What a nanobody needs to bind the DUF6538 domain-containing protein of Pacificimonas flava

The residue to look at first on this target is a glutamate on one of its helices. It carries a negative charge, and five side chains of the starting nanobody gather around it. The target is a DUF6538 domain-containing protein from Pacificimonas flava, and the stretch used here may be only one domain of it. The structures and the outcomes below all come from a computational model; they are likely, but nobody has verified them at the bench.

Target sequence: MPGPWPHPRSGMFYFRKAIPKDLRPWFEGRHEVKISLQTSDLELARARYAELDAECRQKLILAKSASSHT
Starting nanobody: QVQLQESGGGLVQAGGSLRLSCAASGRTDSIFAMGWFRQAPGKEREFVATILWEIGKPYYTDSVKGRFTISRDNAKNTVYLQMNSLKPDDTAVYYCAAIVRYATDRYRPGNYDYWGQGTQVTVSS

Structure prediction before any mutation:
Amino acid sequence: MPGPWPHPRSGMFYFRKAIPKDLRPWFEGRHEVKISLQTSDLELARARYAELDAECRQKLILAKSASSHT
Amino acid sequence: QVQLQESGGGLVQAGGSLRLSCAASGRTDSIFAMGWFRQAPGKEREFVATILWEIGKPYYTDSVKGRFTISRDNAKNTVYLQMNSLKPDDTAVYYCAAIVRYATDRYRPGNYDYWGQGTQVTVSS
Repeated sequence: MPGPWPHPRSGMFYFRKAIPKDLRPWFEGRHEVKISLQTSDLELARARYAELDAECRQKLILAKSASSHT
Repeated sequence: QVQLQESGGGLVQAGGSLRLSCAASGRTDSIFAMGWFRQAPGKEREFVATILWEIGKPYYTDSVKGRFTISRDNAKNTVYLQMNSLKPDDTAVYYCAAIVRYATDRYRPGNYDYWGQGTQVTVSS
């Protein structure tokens, strides 16, 4: 399962989450959400990843609900 | 490094609507969240709404839920606040604010890195 993604040069961690193809219209057509976690500390990165993952899942749930009405 | 310019304020009767806009310029690629705060005379600046920029997830203070809607246009680097069913208690200077660093608490003004000049919203009874 994906977790914080370490940038190969800086070692800064990123949140990266693929957007399911059928939900991309609710994300401006983007294929992924990519956000710097602004830390090279793995423990802090894991905590921040978990927070953003929860926020992203809630957004995906809303998008999935909207798409089922079409 | 980020400049914020609000617009759309004005005088409106109770029950009316206004739409605020906030255009961001400068180093906008680092924006984590944008939001709105308001300040009435003699009171502390208070949280109204915020949106996580990349995810697009909005948050509201309880007193505006169901009446206000925050949205964003990533192509224009602009955040909007649609204010419906306005009440005299909504009278304040409304400030746009942005966070350019990771922040878990996005409700406190002290966690926002950049601020606009403010736009006056006056709701007459």

Residues are numbered sequentially along each chain, not by an antibody scheme. The glutamate is the target's Glu55. Its helical neighbours at the site include Arg48, Glu51, Leu52, Cys56, Gln58 and Lys59. Strand residues Val33 and Ile35 add a nonpolar patch, and loops supply Glu28, Arg30 and Gln38. The surface therefore mixes charge with grease, and more than one kind of side chain could plausibly suit it.

In the starting nanobody, Leu52, Ile55, Lys57 and Tyr59 of CDR2 and Arg106 of CDR3 all touch the target's Glu55. Phe32 of CDR1 packs against the target's Ile35 and Leu52. Glu54 of CDR2 pairs with the target's Arg30, and Tyr102 of CDR3 reaches the target's Gln38, Arg48, Glu51 and Leu52. Framework residue Arg72 forms a salt bridge with the target's Glu28.

The first variant is Lys57→Leu, in CDR2. It ranks better than the starting design and becomes the parent sequence. Lys57 makes a salt bridge with the target's Glu55 and a hydrogen bond to Gln58. Leu57 gives up both and packs on the target's Glu55, Gln58 and Lys59 instead. Elsewhere, Arg106 loses its salt bridge with the target's Glu51 but keeps the one with Glu55. A likely reason for the gain is that a nonpolar side chain can be buried without stripping water from a charge.

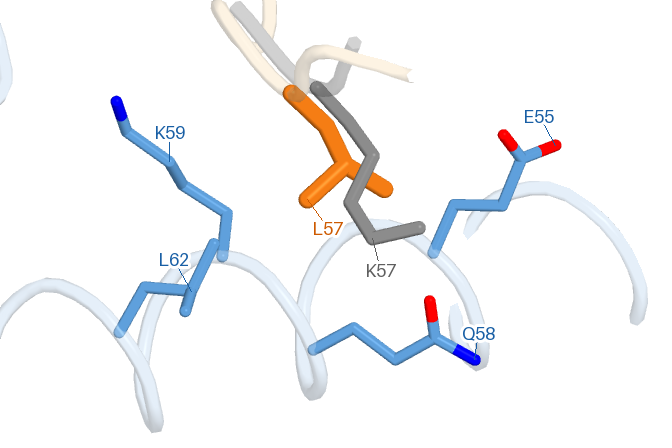
Close-up of Lys57→Leu, with the old side chain in gray, the new one in orange, and the target's Glu55, Gln58, Lys59 and Leu62 in blue. The close-ups each come from a single predicted structure, whose polar contacts are dashed; a bond that most other predictions lack is treated as absent in the text.

Next comes Gly110→Ser, in CDR3. Predicted affinity is essentially unchanged, so the parent sequence stays as it is. Neither Gly110 nor Ser110 has a steady contact with the target, which fits a small polar change that matters little.

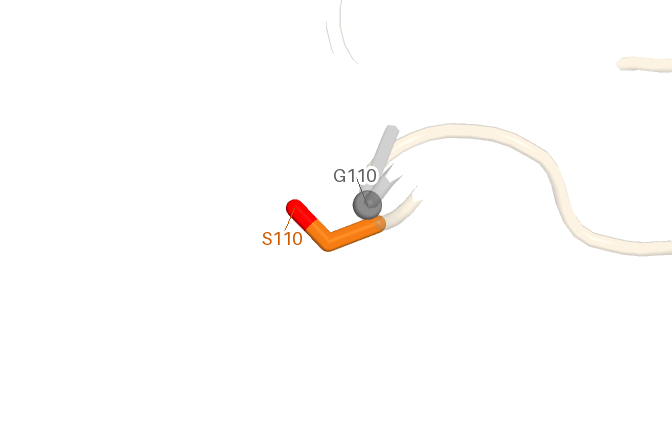
Close-up of Gly110→Ser, where no target residue is near enough to be drawn.

Glu54→Trp/Ile55→Leu changes two neighbours in CDR2. The pair is expected to be a far weaker binder, and it is dropped. In the parent, Glu54 bonds to the target's Arg30 through both its side chain and its backbone and also packs on Ile35, while Ile55 packs on the target's Ile35, Cys56 and Lys59. The model finds no reliable placement for the new pair, so there are no new contacts to read. The bulk of tryptophan may be hard to fit here, but the two changes come together and neither can be blamed alone.

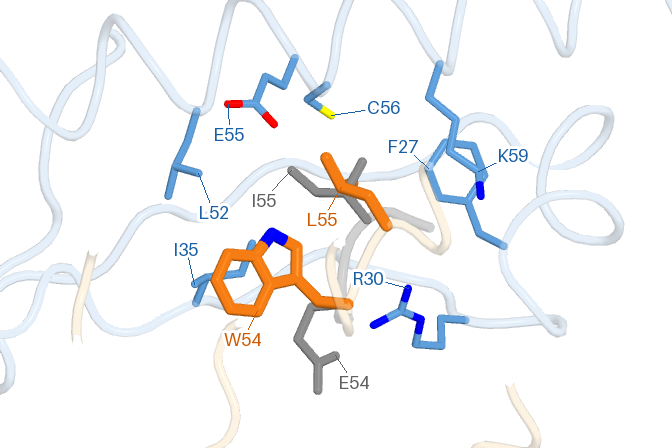
Close-up of Glu54→Trp/Ile55→Leu, with the target's Arg30, Ile35, Glu55, Cys56 and Lys59 among the residues drawn.

Arg101→Asp/Tyr102→Ser, in CDR3, is far inferior by the score, and the parent sequence stands. Arg101 has only a marginal contact with the target's Gln38. Tyr102 does much more: it packs on the target's Gln38, Arg48 and Leu52, its side chain hydrogen-bonds to Glu51 and to the backbone of Arg48, and its own backbone bonds to Gln38. The variant has no dependable pose. Serine is too small to replace the packing of a tyrosine ring, which is a plausible cause, though this pair cannot separate the two positions.

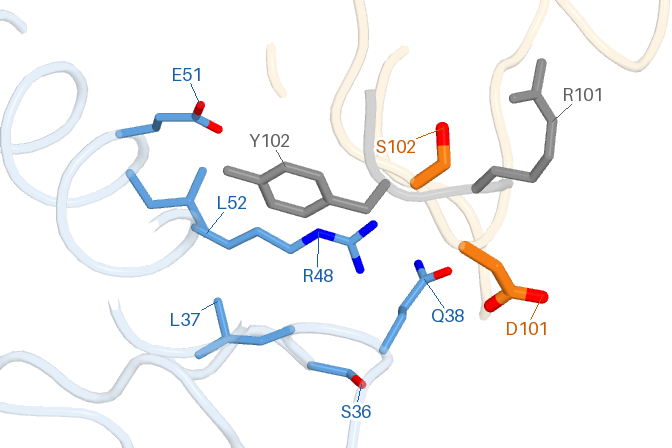
Close-up of Arg101→Asp/Tyr102→Ser, laid onto the pose of the earlier design, with the target's Gln38, Arg48, Glu51 and Leu52 among the residues drawn.

With Arg106→His, also in CDR3, predicted affinity is much lower, and the change is not kept. Arg106 holds a salt bridge with the target's Glu55. Histidine comes without a trustworthy placement, so the fate of that bridge is unclear. It is shorter than arginine and often uncharged, so it probably makes a poorer partner for a glutamate.

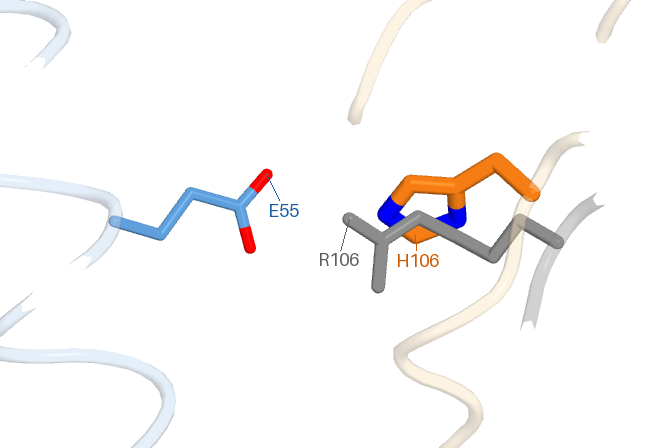
Close-up of Arg106→His beside the target's Glu55.

Gly56→Arg/Tyr102→Asp joins a CDR2 change to a CDR3 change. It ranks far worse than the parent sequence, which is retained. Gly56 offers a backbone hydrogen bond to the target's Lys59, and Tyr102 has the broad set of contacts already described. Neither replacement is placed with confidence. Aspartate lacks the ring and brings a negative charge near the target's Glu51, which may hurt, but the arginine at position 56 could be at fault as well.

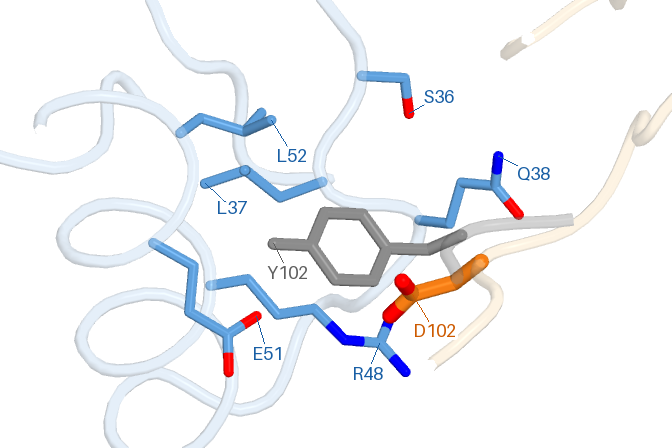
Close-up of the Tyr102→Asp change, laid onto the pose of the earlier design, with the target's Gln38, Arg48, Glu51 and Leu52 among the residues drawn.

Arg101→Asn changes the CDR3 residue beside Tyr102 on its own. It is expected to bind about as well as the parent sequence, which is left alone. Both Arg101 and Asn101 only graze the target's Gln38. Losing a positive charge seems to cost little where the side chain has so little to do.

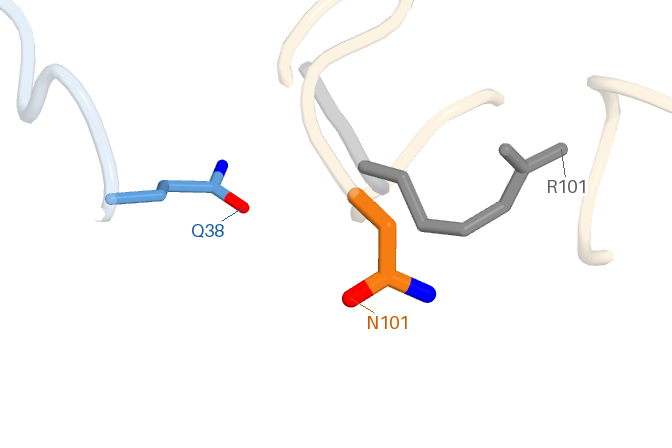
Close-up of Arg101→Asn near the target's Gln38.

Val100→Thr/Thr104→Ser, again in CDR3, is superior by the score, and both changes are carried into the parent sequence. Position 100 contacts the target through its backbone, which hydrogen-bonds to Gln38 before and after. At position 104, threonine packs on the target's Glu51, whereas serine hydrogen-bonds to it. That new bond may help, since a hydroxyl suits a charged carboxylate, but the changes are made together and the credit cannot be divided.

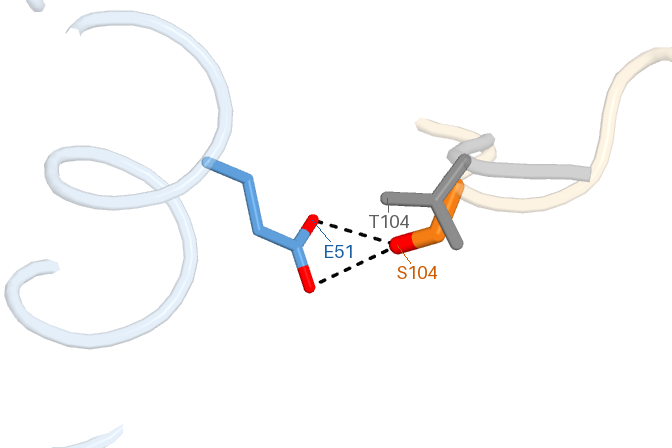
Close-up of the Thr104→Ser change beside the target's Glu51.

Tyr102→Gly takes away the CDR3 tyrosine side chain and changes nothing else. The variant is expected to be a far weaker binder and is set aside. Everything the side chain does at the target's Gln38, Arg48, Glu51 and Leu52 is no longer available, and the model has no reliable pose for what remains. Here the loss belongs to position 102 alone, and the missing ring and hydroxyl are the probable reason.

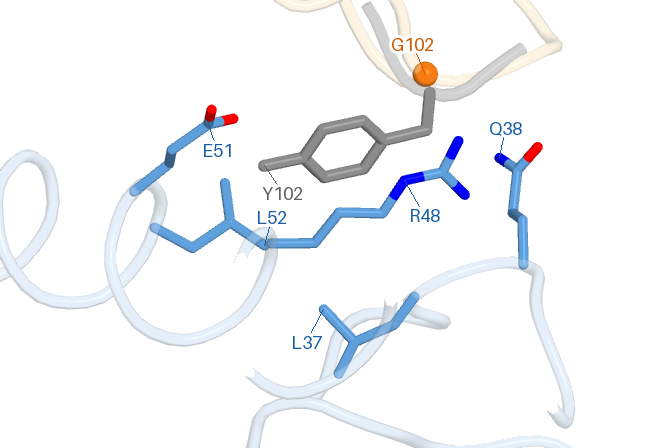
Close-up of Tyr102→Gly, laid onto the pose of the earlier design, with the target's Gln38, Arg48, Glu51 and Leu52 among the residues drawn.

Arg106→Tyr returns to the position where histidine was tried. By the score it is level with the parent sequence, so arginine stays. The salt bridge with the target's Glu55 gives way to a hydrogen bond and packing on the same residue, while Ser104 loses its hydrogen bond to the target's Glu51. A positive charge is apparently not essential at 106; a large side chain that can both bond to Glu55 and pack on it seems to serve too.

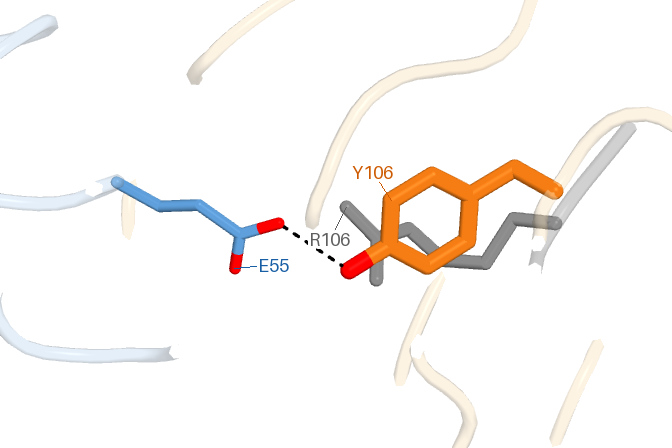
Close-up of Arg106→Tyr beside the target's Glu55.

Leu52→Tyr, in CDR2, ranks far worse, and the parent sequence keeps its leucine. Leu52 packs on the target's Glu55. Tyr52 packs there and on the target's Leu52 as well, so its own contacts look no poorer. Ser104 loses its hydrogen bond to the target's Glu51, but the same loss accompanies the harmless Arg106→Tyr. The contacts do not account for so large a drop; tyrosine's extra size may be a strain they fail to show.

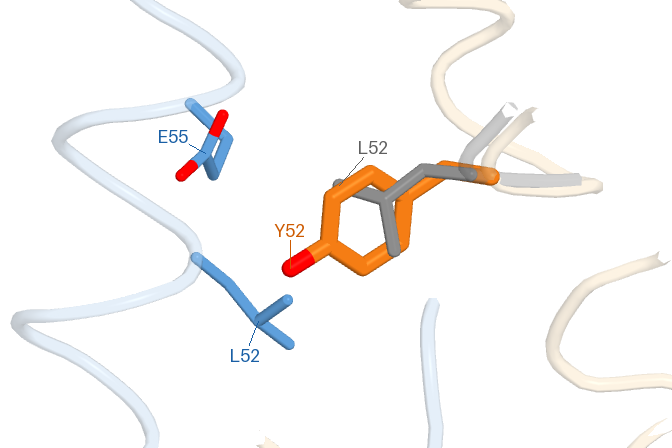
Close-up of Leu52→Tyr, with the target's Leu52 and Glu55.

Leu57→Val trims the CDR2 leucine introduced earlier. Predicted affinity falls a long way, and the change is rejected. Leu57 packs on the target's Glu55, Gln58 and Lys59, but Val57 keeps only Lys59. Next door, Ile55 swaps its packing on the target's Lys59 for a backbone hydrogen bond to it. Valine is nonpolar too, so the likely problem is its shorter reach.

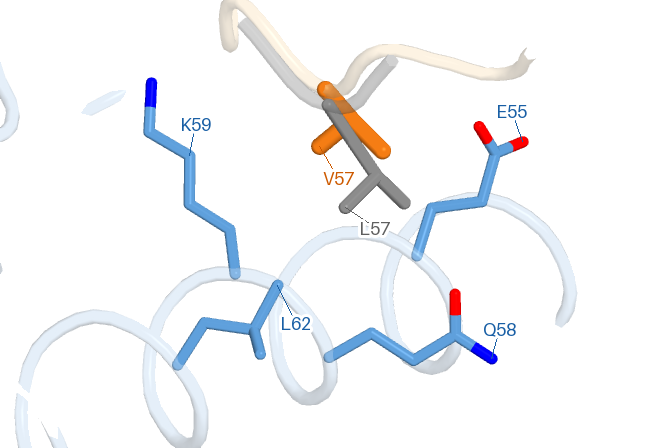
Close-up of Leu57→Val, with the target's Glu55, Gln58, Lys59 and Leu62.

Tyr102→Arg puts a long, positively charged side chain at the key CDR3 position. It is far inferior by the score and goes no further. The tyrosine's contacts with the target's Gln38, Arg48, Glu51 and Leu52 have no confident replacement. Arginine has length and can hydrogen-bond, so what it most clearly lacks is the aromatic ring.

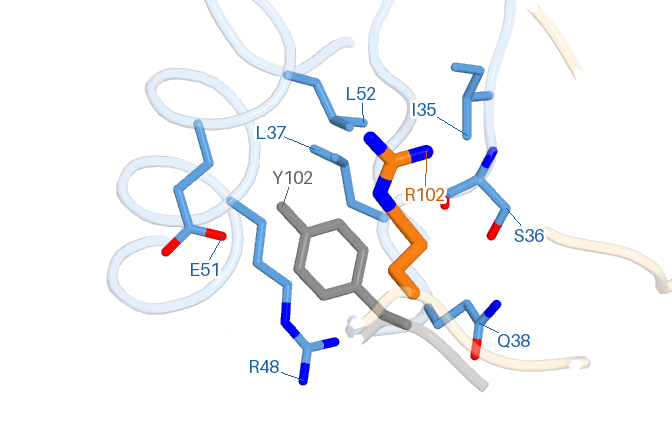
Close-up of Tyr102→Arg, laid onto the pose of the earlier design, with the target's Gln38, Arg48, Glu51 and Leu52 among the residues drawn.

Tyr59→Trp, in CDR2, is expected to be a weaker binder, by a plain margin rather than a dramatic one, and tyrosine remains. Tyr59 hydrogen-bonds to the target's Glu55, while Trp59 has no steady contact with the target. Tryptophan is aromatic but larger and has no hydroxyl, so it probably cannot stand in for tyrosine here.

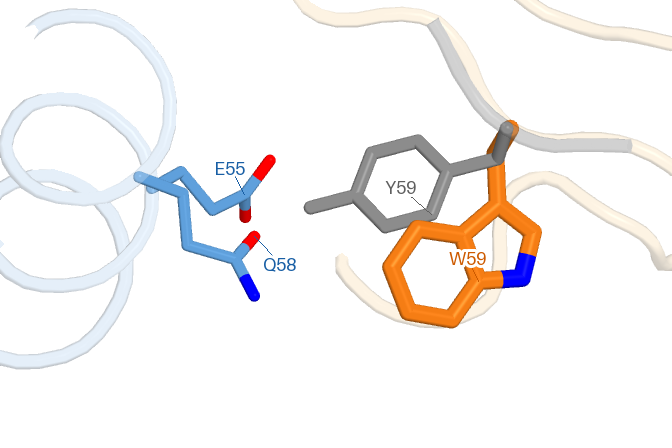
Close-up of Tyr59→Trp, with the target's Glu55 and Gln58.

Leu52→Ser/Gly56→Asn alters two CDR2 positions. The variant ranks worse than the parent sequence and is not adopted. Ser52 trades packing on the target's Glu55 for a hydrogen bond to it. Asn56 keeps the backbone bond to the target's Lys59 and adds a hydrogen bond to Glu28. On paper little is lost, so the contacts do not explain the result. Giving up a nonpolar side chain at 52 might contribute, but the pair leaves that open.

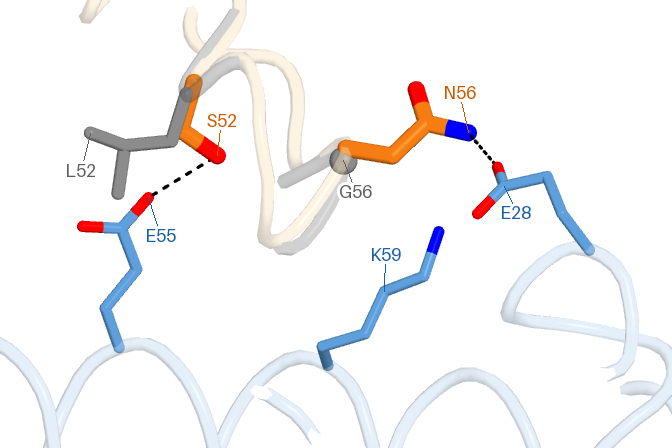
Close-up of Leu52→Ser/Gly56→Asn, with the target's Glu28, Glu55 and Lys59.

Ser104→Asn, in CDR3, makes no real difference to predicted affinity, and serine stays. Both side chains hydrogen-bond to the target's Glu51, and asparagine also packs on it. The position seems to accept either small polar group.

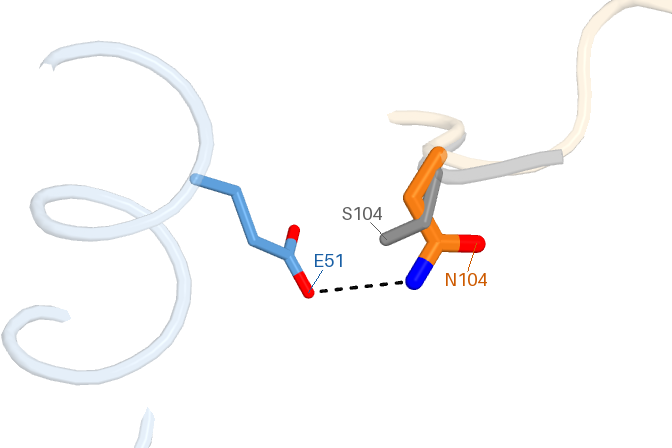
Close-up of Ser104→Asn beside the target's Glu51.

Glu54→Ile, in CDR2, is predicted to have higher affinity and becomes the parent sequence. Glu54 gives up its salt bridge and its backbone hydrogen bond to the target's Arg30. In return, Ile54 packs on the target's Arg30, Val33 and Ile35, and framework residue Asn74 now packs on the target's Glu28 and hydrogen-bonds to Arg30. A nonpolar side chain plausibly suits the valine and isoleucine better than a charged one does.

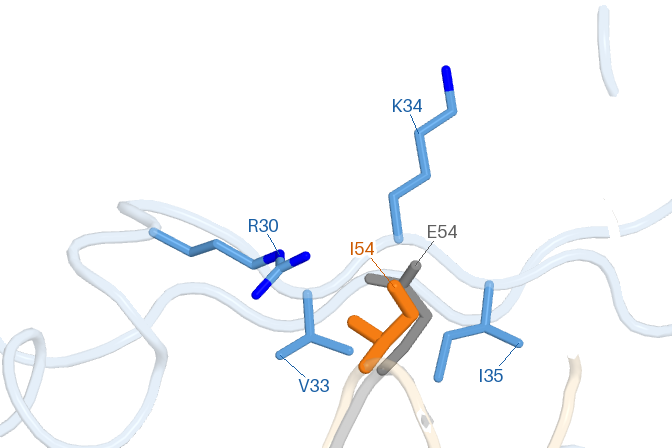
Close-up of Glu54→Ile, with the target's Arg30, Val33, Lys34 and Ile35.

Leu57→Ile/Tyr59→His makes two changes in CDR2. It is far inferior by the score, so the parent sequence is kept. Ile57 still packs on the target's Glu55 and Lys59 but loses Gln58, while His59 keeps the hydrogen bond to Glu55. Nearby, Gly56 loses its backbone bond to the target's Lys59, Asn74 no longer packs on Glu28, and Ile55 again swaps packing on Lys59 for a backbone hydrogen bond. Isoleucine, like valine, branches close to the backbone, which may be what disturbs the loop, though histidine could share the blame.

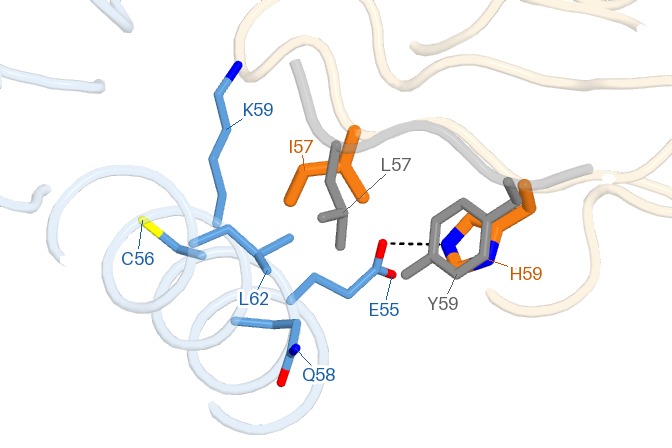
Close-up of Leu57→Ile/Tyr59→His, with the target's Glu55, Cys56, Gln58, Lys59 and Leu62.

The best design overall is therefore the one completed by Glu54→Ile. It differs from the starting nanobody by Lys57→Leu, Val100→Thr, Thr104→Ser and Glu54→Ile, and it ranks far better than that starting point.

Final nanobody: QVQLQESGGGLVQAGGSLRLSCAASGRTDSIFAMGWFRQAPGKEREFVATILWIIGLPYYTDSVKGRFTISRDNAKNTVYLQMNSLKPDDTAVYYCAAITRYASDRYRPGNYDYWGQGTQVTVSS

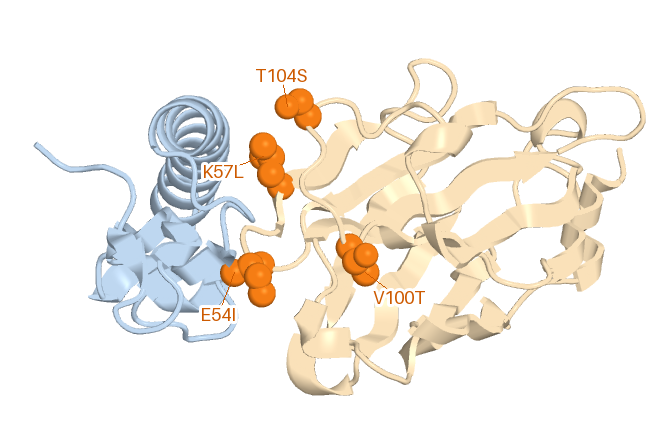
The whole final complex, with the target in pale blue, the binder in pale orange, and the side chains that differ from the starting design as orange spheres.

What this target wants, as far as the predictions go, is a nonpolar CDR2 beside a CDR3 that is aromatic and polar. Tyr102 is the position to protect. Glycine and arginine each fail there alone, and serine and aspartate fail in pairs, so the predictions favor keeping the tyrosine that spans the target's Gln38, Arg48, Glu51 and Leu52.

In CDR2, position 57 favors leucine. Lysine is weaker, valine much weaker, and isoleucine does badly in a pair. Position 54 favors isoleucine over glutamate against the target's Val33 and Ile35, and tryptophan there fared badly, though only alongside a change at 55. Leucine looks best at 52, where tyrosine is clearly disfavored and serine is doubtful. Tyrosine at 59 is preferred to tryptophan because it can hydrogen-bond to the target's Glu55; histidine was tested only with another change. Glycine at 56 is a cautious choice, since both alternatives came in losing pairs.

The target's two glutamates want polar partners from CDR3. For Glu55, arginine or tyrosine at 106 is predicted to serve, but histidine is not. For Glu51, serine or asparagine at 104 looks equally good. Positions 101 and 110 tolerate the single changes tried and offer little to gain. The things to avoid are losing the ring at 102, shortening or branching the side chain at 57, and assuming that every charge on this surface needs an opposite charge facing it: two of the changes that rank better, at 57 and 54, replace a salt bridge with nonpolar packing.